Mutating a nanobody against ribosomal protein uS15

The target was small ribosomal subunit protein uS15 from Mycoplasmoides gallisepticum: MALSKDKKTEIIKKFQKNDADVGSVFVQVAVLTEEIKLLTEHLLKNKKDFISKRGLYTKVSKRKNLLNYLKQNDLNAYRNLISELELRHS

The starting binder was a nanobody (VHH) of 117 residues: QVQLQESGGGLVQAGGSLRLSCAASGSISSFFLVGWYRQAPGKQRELVAVIVDLIPVAADSVKGRFTISRDNAKNTVYLQMDSLRPEDTAVYYCNADKGPNYDTEYWGQGTQVTVSS

The two are predicted to dock like this:
Amino acid sequence: MALSKDKKTEIIKKFQKNDADVGSVFVQVAVLTEEIKLLTEHLLKNKKDFISKRGLYTKVSKRKNLLNYLKQNDLNAYRNLISELELRHS
Amino acid sequence: QVQLQESGGGLVQAGGSLRLSCAASGSISSFFLVGWYRQAPGKQRELVAVIVDLIPVAADSVKGRFTISRDNAKNTVYLQMDSLRPEDTAVYYCNADKGPNYDTEYWGQGTQVTVSS
């Protein structure tokens, strides 16, 4: 299940700080991060839910693409986003 | 075929800490899901913690006590276990999954963790 509307609104308010293009990427990555977390929790309780597994993989791929876009176009914004989301980077 | 090898298990007193390592024989950076499961005697194997890309997800029973991380350069996944309790006693298994296709899971052979009171 995707994030509730209230949760999405909370995330949008928190990450809506930059110009429209960069801010939109921040919001999209933040929303995807929470959606990935919730779907992962669902999948791990229901490991034979192949539809959820495919959906999870798609969200991970989309977030990777957005992060790569940001890294290539604004490295400082990328680093700030990684820090704000507390993502581990290796 | 990827092989997974756990290490770092052992005997520890309640309240103590252990760090488990899972070394992969091939590249683990291509896996979208890697993590740890455990199985106590007479019980079913249960989730402990996983990483999906960069996002750690932990079972409620270990939240705040266990921390999962991965080092793609070393092809290794770690489980830092703090504030250990006797009920954490189990064989801990490393698990990895390459993608959305069928039968893409890999398992290690397990490492024993025993927490004495």

The site comprised the target's helical residues I36, K37, T40, E41, L43, L44, K45, K53, R54, L56, Y57, V60 and R63, together with K47 in a loop. It thus mixed nonpolar patches with many positively charged side chains. The nanobody met it mainly through CDR2 and CDR3, with help from F32 in CDR1 and from the framework. Residues are numbered sequentially along each chain, without an antibody numbering scheme.

All structures and outcomes described here were computed, and none was measured. Each mutant was made from the best design so far, called the incumbent, and compared with it.

1. The first mutant combined V57A in CDR2 with D97E and N101D in CDR3. The binder's V57 had packed on target K37, T40 and E41, its D97 had formed a salt bridge with target K53, and its N101 had only grazed that lysine. Predicted binding was better than that of the starting design, and the mutant became the incumbent with all three mutations. A57 lay against target E41 and L44, the longer E97 reached target K47 as well as K53, and D101 paired with target R54. Better placed negative charge plausibly suited this basic patch, although the mutations were not tested separately.

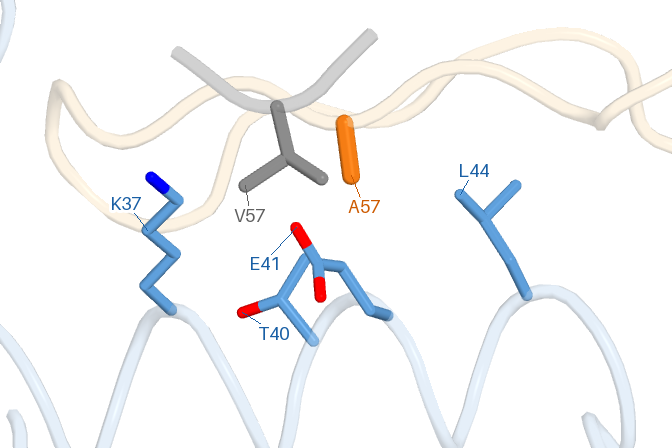
Close-up of V57A with target K37, T40, E41 and L44, showing the old side chain in gray, the new one in orange and the target's residues in blue. These views use one predicted model apiece and draw its polar contacts as dashes; the discussion ignores those that don't recur across predictions.

2. D53S replaced a CDR2 aspartate that formed a salt bridge with target R63. There was reason to expect that binding would be neither stronger nor weaker, and the incumbent stayed. S53 hydrogen-bonded to R63 through both backbone and side chain, while the binder's D60 gained a salt bridge with target K45. These contacts may have made up for the lost charge pair.

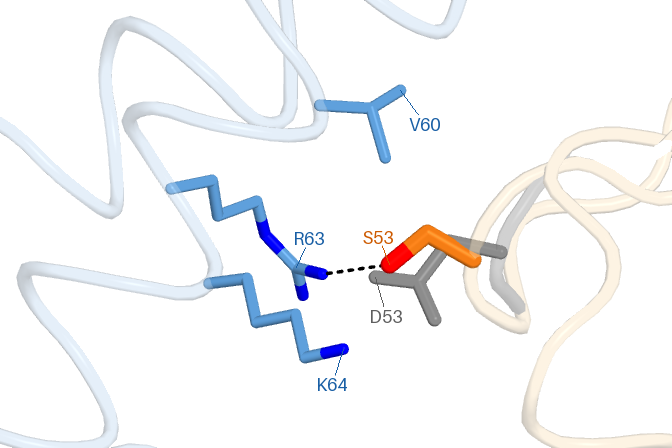
Close-up of D53S with target V60, R63 and K64.

3. V50I and E97L were made together. V50 in CDR2 had packed on target T40 and L44, and E97 had been paired with target K47 and K53. In silico the exchange looked like a wash, and neither mutation was kept. I50 touched the same residues as the valine. L97 gave up the salt bridges but packed on K53, and the binder's framework L47 came to rest on target K47. A lysine has a hydrocarbon stem as well as a charged tip, so packing may have substituted for charge pairing.

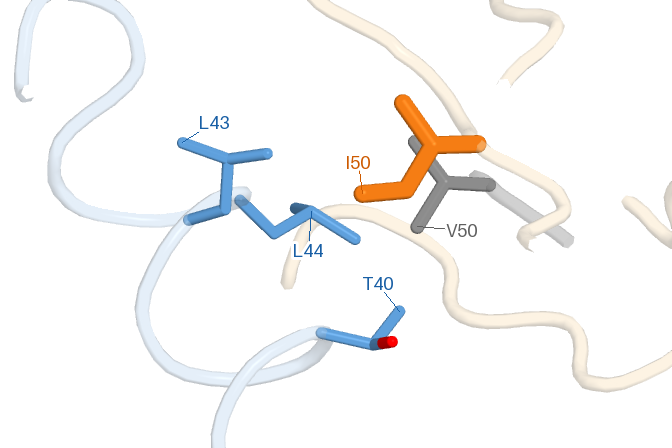
Close-up of V50I with target T40, L43 and L44.

4. This mutant carried F32E, I55E and A58L. The binder's F32 had covered target K53, L56, Y57 and V60. In CDR2, I55 had packed on target T33, I36 and K37, and A58 had brushed target L44. Together the mutations were predicted to leave affinity about the same, so the incumbent remained. E32 kept only Y57 of its old partners but formed a salt bridge with target K64. E55 still packed on I36 and K37 and paired with target R63, while L58 remained marginal. In CDR3, P100 lost its packing on target K53 and R54, and D101 lost its salt bridge. The new charge pairs may have offset these losses.

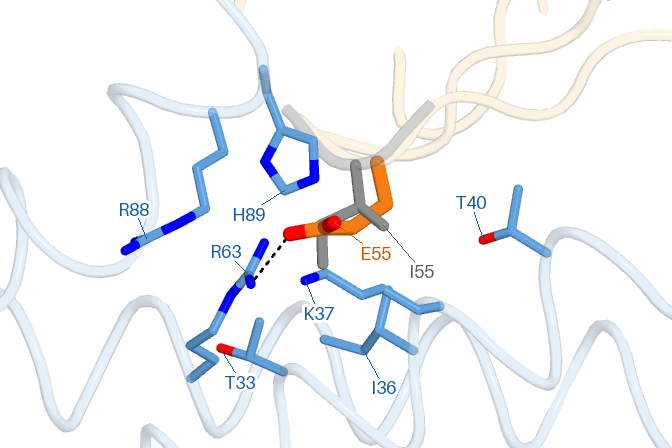
Close-up of I55E with target T33, I36, K37, T40, R63, R88 and H89.

5. K98L changed a CDR3 lysine that made only glancing contact with target Y57. The binder with K98L matched the incumbent in predicted binding and was not adopted. The leucine was just as peripheral. Removing a positive charge might seem helpful against a basic target, but this side chain probably lay too far from the surface to matter.

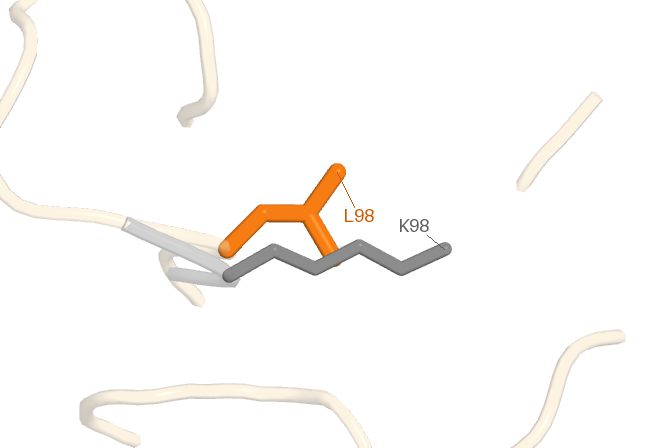
Close-up of K98L, with no target residue near enough to be drawn.

6. D53Q, L54Y and P100L came next. The binder's D53 had paired with target R63, its L54 had skimmed target H89, and its P100 had packed on target K53, R54 and Y57. Modelled binding was worse than that of the incumbent, and the mutant was discarded. Q53 packed on target V60 and hydrogen-bonded to R63, Y54 hardly engaged H89, and L100 kept the proline's partners. The contacts did not readily explain the decline, since serine had already shown that position 53 could do without its charge. Losing the backbone rigidity of proline was one possible cause.

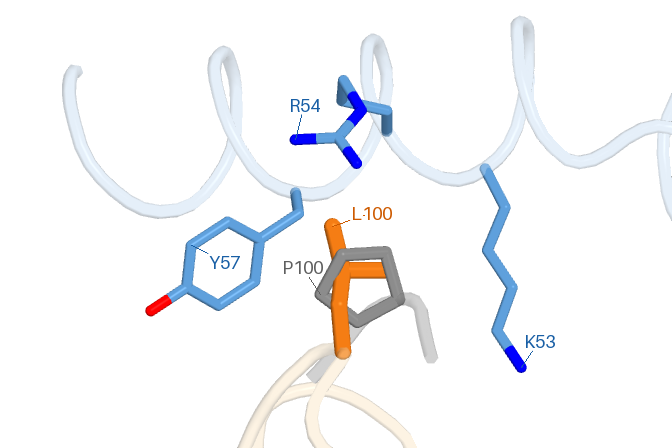
Close-up of P100L with target K53, R54 and Y57.

7. L54T and P56A both altered CDR2, where L54 had only skimmed target H89 and P56 had made no lasting contact. The pair was expected to make binding stronger, and this mutant became the incumbent. T54 formed a hydrogen bond with target R63, whereas A56 stayed off the target. The binder's V52 lost contact with target T40, and its I55 with target T33. Trading a little-used leucine for a small hydrogen-bonding residue offered a likely explanation, but removing the proline may also have let the loop settle differently.

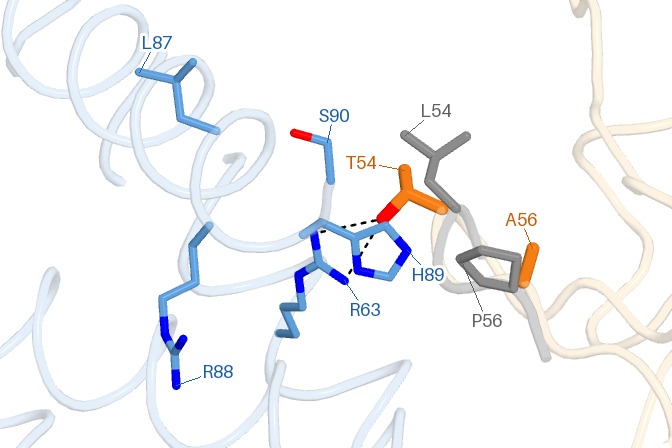
Close-up of L54T and P56A with target R63, L87, R88, H89 and S90.

8. L33A shortened a CDR1 residue that had no persistent contact with the target. Checked in silico, it looked like a downgrade, and the leucine was retained. A33 did not reach the target either, yet contacts shifted elsewhere. The binder's V52 regained target T40, but I55 left target H89, A57 left target L44 and P100 left target K53. This suggested that L33 supported the binding loops from within the nanobody.

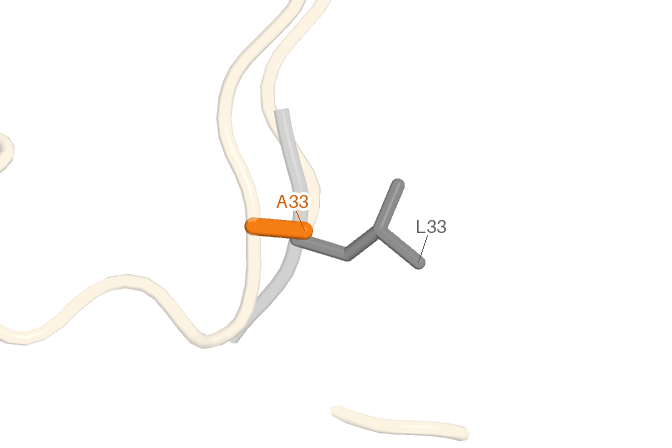
Close-up of L33A, with no target residue near enough to be drawn.

9. S29Q in CDR1 was combined with D53E. The serine had lightly touched target K64, and the aspartate had paired with target R63. The mutations spared predicted affinity without raising it and were not carried forward. Q29 made no steady contact. The longer E53 packed on target V60 and took its salt bridge to K64, while the binder's T54 lost its hydrogen bond to R63. One basic partner had apparently been exchanged for another of similar value.

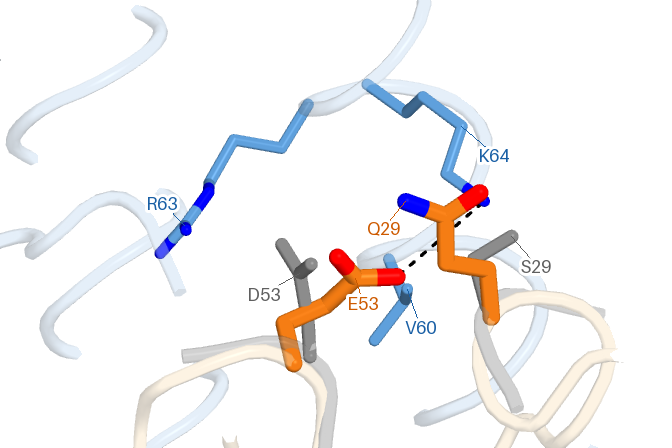
Close-up of D53E and S29Q with target V60, R63 and K64.

10. Y102G removed an aromatic side chain in CDR3 that had no regular partner on the target. In the model the mutant matched the incumbent, which stayed in place. The glycine made no contact either, and the binder's F32 and I55 lost their packing on target V60 and H89, respectively. Neither the tyrosine nor those outlying contacts seemed to contribute much.

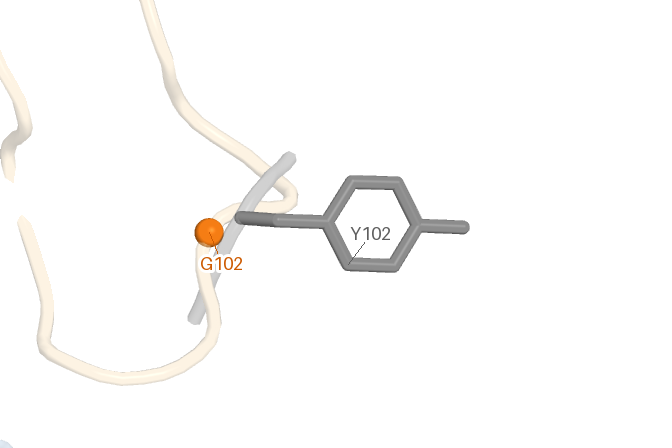
Close-up of Y102G, with no target residue near enough to be drawn.

11. A58D and G99Y changed two residues at the edge of the interface, where A58 had brushed target L44 and G99 had brushed target Y57. Predicted binding was on par with that of the incumbent, and both mutations were dropped. D58 remained marginal, but Y99 packed on Y57. The binder's A57 gained contact with target E41, and its F32 lost target V60. Extra aromatic packing may have added little because the binder's F32 and P100 already covered Y57.

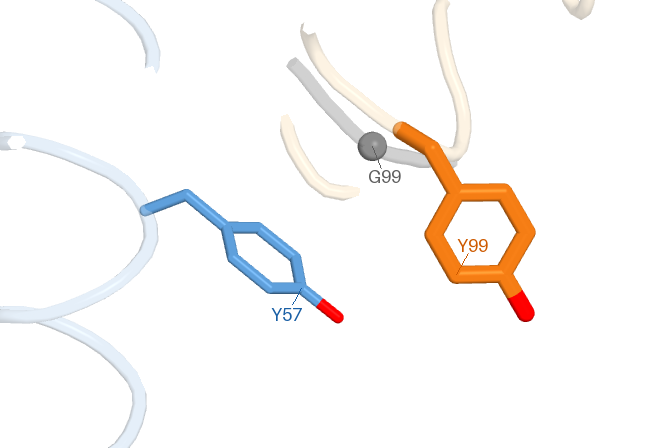
Close-up of G99Y with target Y57.

12. F32H was paired with G99N. The phenylalanine had packed on target K53, L56, Y57 and V60, and the glycine had just reached Y57. There was reason to expect weaker binding, so the incumbent was kept. H32 held only Y57, and N99 made no lasting contact. As in mutant 4, the binder's P100 lost target K53 and R54, and its D101 lost the salt bridge. A polar residue at position 32 probably covered the nonpolar patch less well and unsettled CDR3, this time without new salt bridges to compensate. A contribution from G99N could not be excluded.

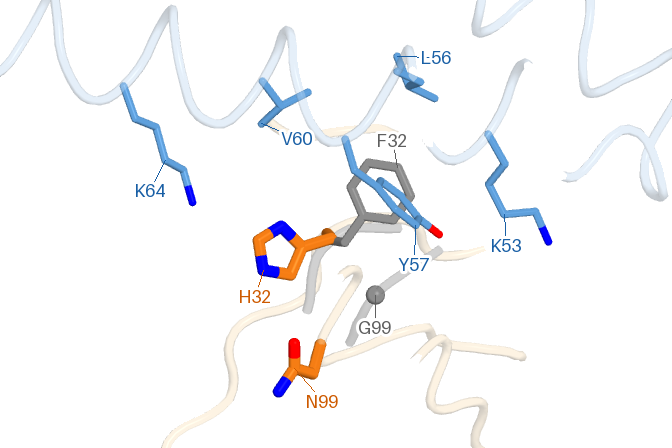
Close-up of F32H and G99N with target K53, L56, Y57, V60 and K64.

13. I55A trimmed a CDR2 isoleucine that packed on target I36, K37 and H89. Checked in silico, it looked like an upgrade, and the mutant became the incumbent. A55 packed on target I36 and T40. The binder's V52 regained T40 and its A57 gained target E41, although its F32 lost target V60. The small side chain probably allowed CDR2 to sit more snugly against the target helix.

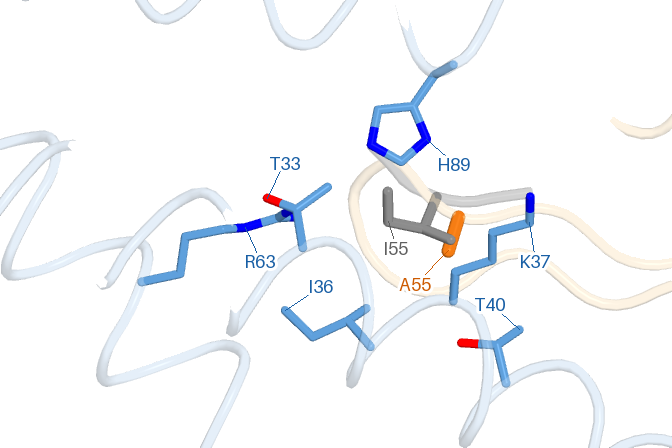
Close-up of I55A with target T33, I36, K37, T40, R63 and H89.

14. A55V enlarged the same residue, which now rested on target I36 and T40. The mutation compromised predicted affinity, and the alanine was kept. V55 added contact with target K37, but the binder's V52 lost T40 again. Valine and isoleucine both branch close to the backbone, and both fared worse than alanine, suggesting that bulk at this spot hindered the fit of the loop.

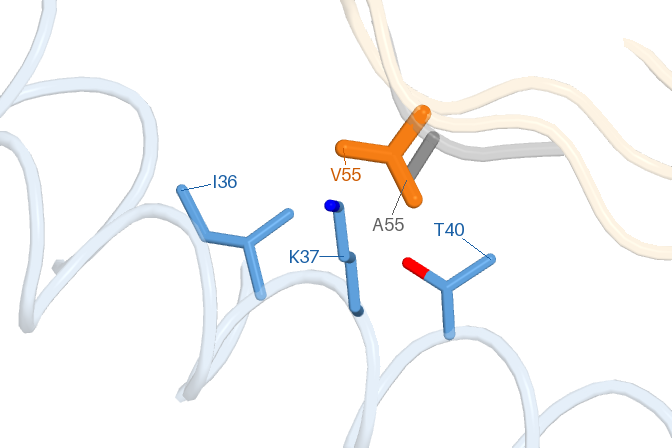
Close-up of A55V with target I36, K37 and T40.

15. V50Q placed a polar side chain where the binder's valine had packed on target L44. The mutant was computed to match the incumbent and was not retained. Q50 kept the L44 contact and hydrogen-bonded to the backbone of target T40, on which the binder's A57 now packed. The new bond may only have repaid the cost of taking an amide out of water. Valine, isoleucine and glutamine all reached L44, and the position appeared tolerant.

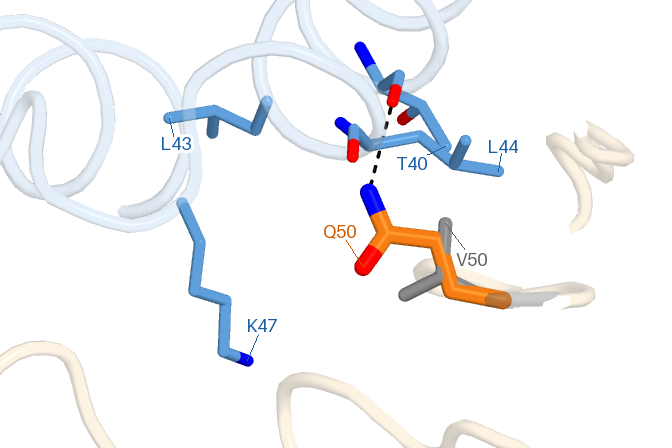
Close-up of V50Q with target T40, L43, L44 and K47.

16. F32E and P100E introduced acids beside the target's basic residues. The binder's F32 had packed on target K53, L56 and Y57, and its P100 on target K53, R54 and Y57. Predicted binding was worse than that of the incumbent, and the mutant was rejected. E32 touched only Y57, E100 made no steady contact, and the binder's D101 lost its salt bridge with R54. Unlike in mutant 4, the glutamates found no charged partners, so packing was probably surrendered with little in return. The separate cost of each mutation was not established.

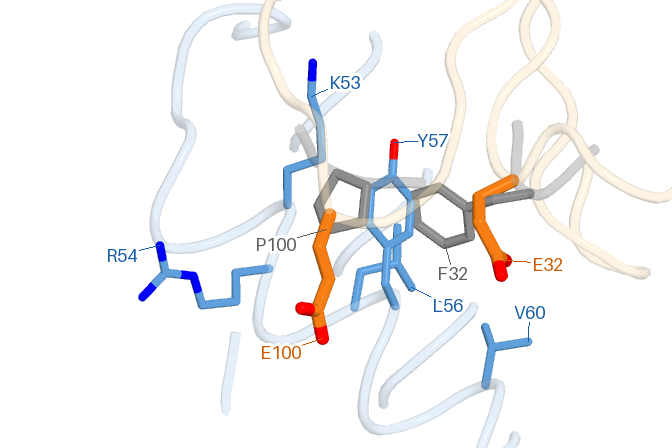
Close-up of F32E and P100E with target K53, R54, L56, Y57 and V60.

The best design overall was mutant 13, which carried L54T, I55A, P56A, V57A, D97E and N101D. It was predicted to bind far better than the starting nanobody, although confidence in its modelled interface was only moderate.

Its sequence was: QVQLQESGGGLVQAGGSLRLSCAASGSISSFFLVGWYRQAPGKQRELVAVIVDTAAAAADSVKGRFTISRDNAKNTVYLQMDSLRPEDTAVYYCNAEKGPDYDTEYWGQGTQVTVSS

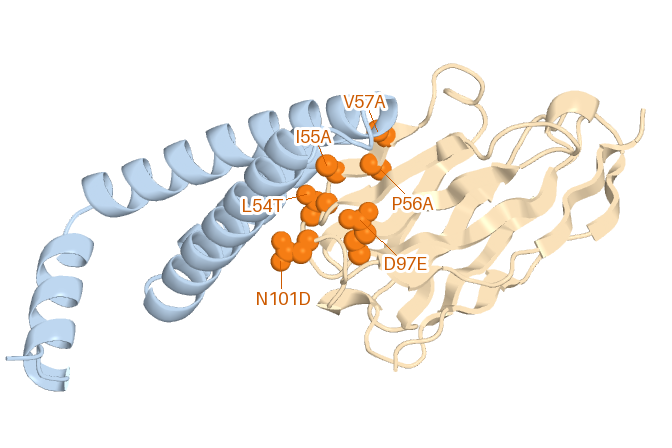
The whole final complex, with the target in pale blue, the binder in pale orange and the side chains that differ from the start as orange spheres.

Against this target, the predictions favored a compact CDR2 along the helix bearing target I36, T40, E41 and L44. Alanine was preferred to valine or isoleucine at binder position 55, and the alanines at 56 and 57 arrived in improved combinations. The binder's L47, V50 and V52 supplied nonpolar packing around them. Target R63 was met by the binder's D53 and T54, though a hydrogen-bonding serine served about as well at 53.

Around target K53, R54, L56 and Y57, the predictions favored keeping the binder's F32 and P100 for packing, with acids at 97 and 101 to pair with the lysine and arginine. The charge at 97 appeared replaceable by nonpolar contact. Changes at binder positions 29, 58, 98, 99 and 102 brought no predicted gain. The changes to avoid were branched bulk at 55, shortening the apparently supporting L33, and trading the packing residues at 32 and 100 for polar or acidic ones that found no partner.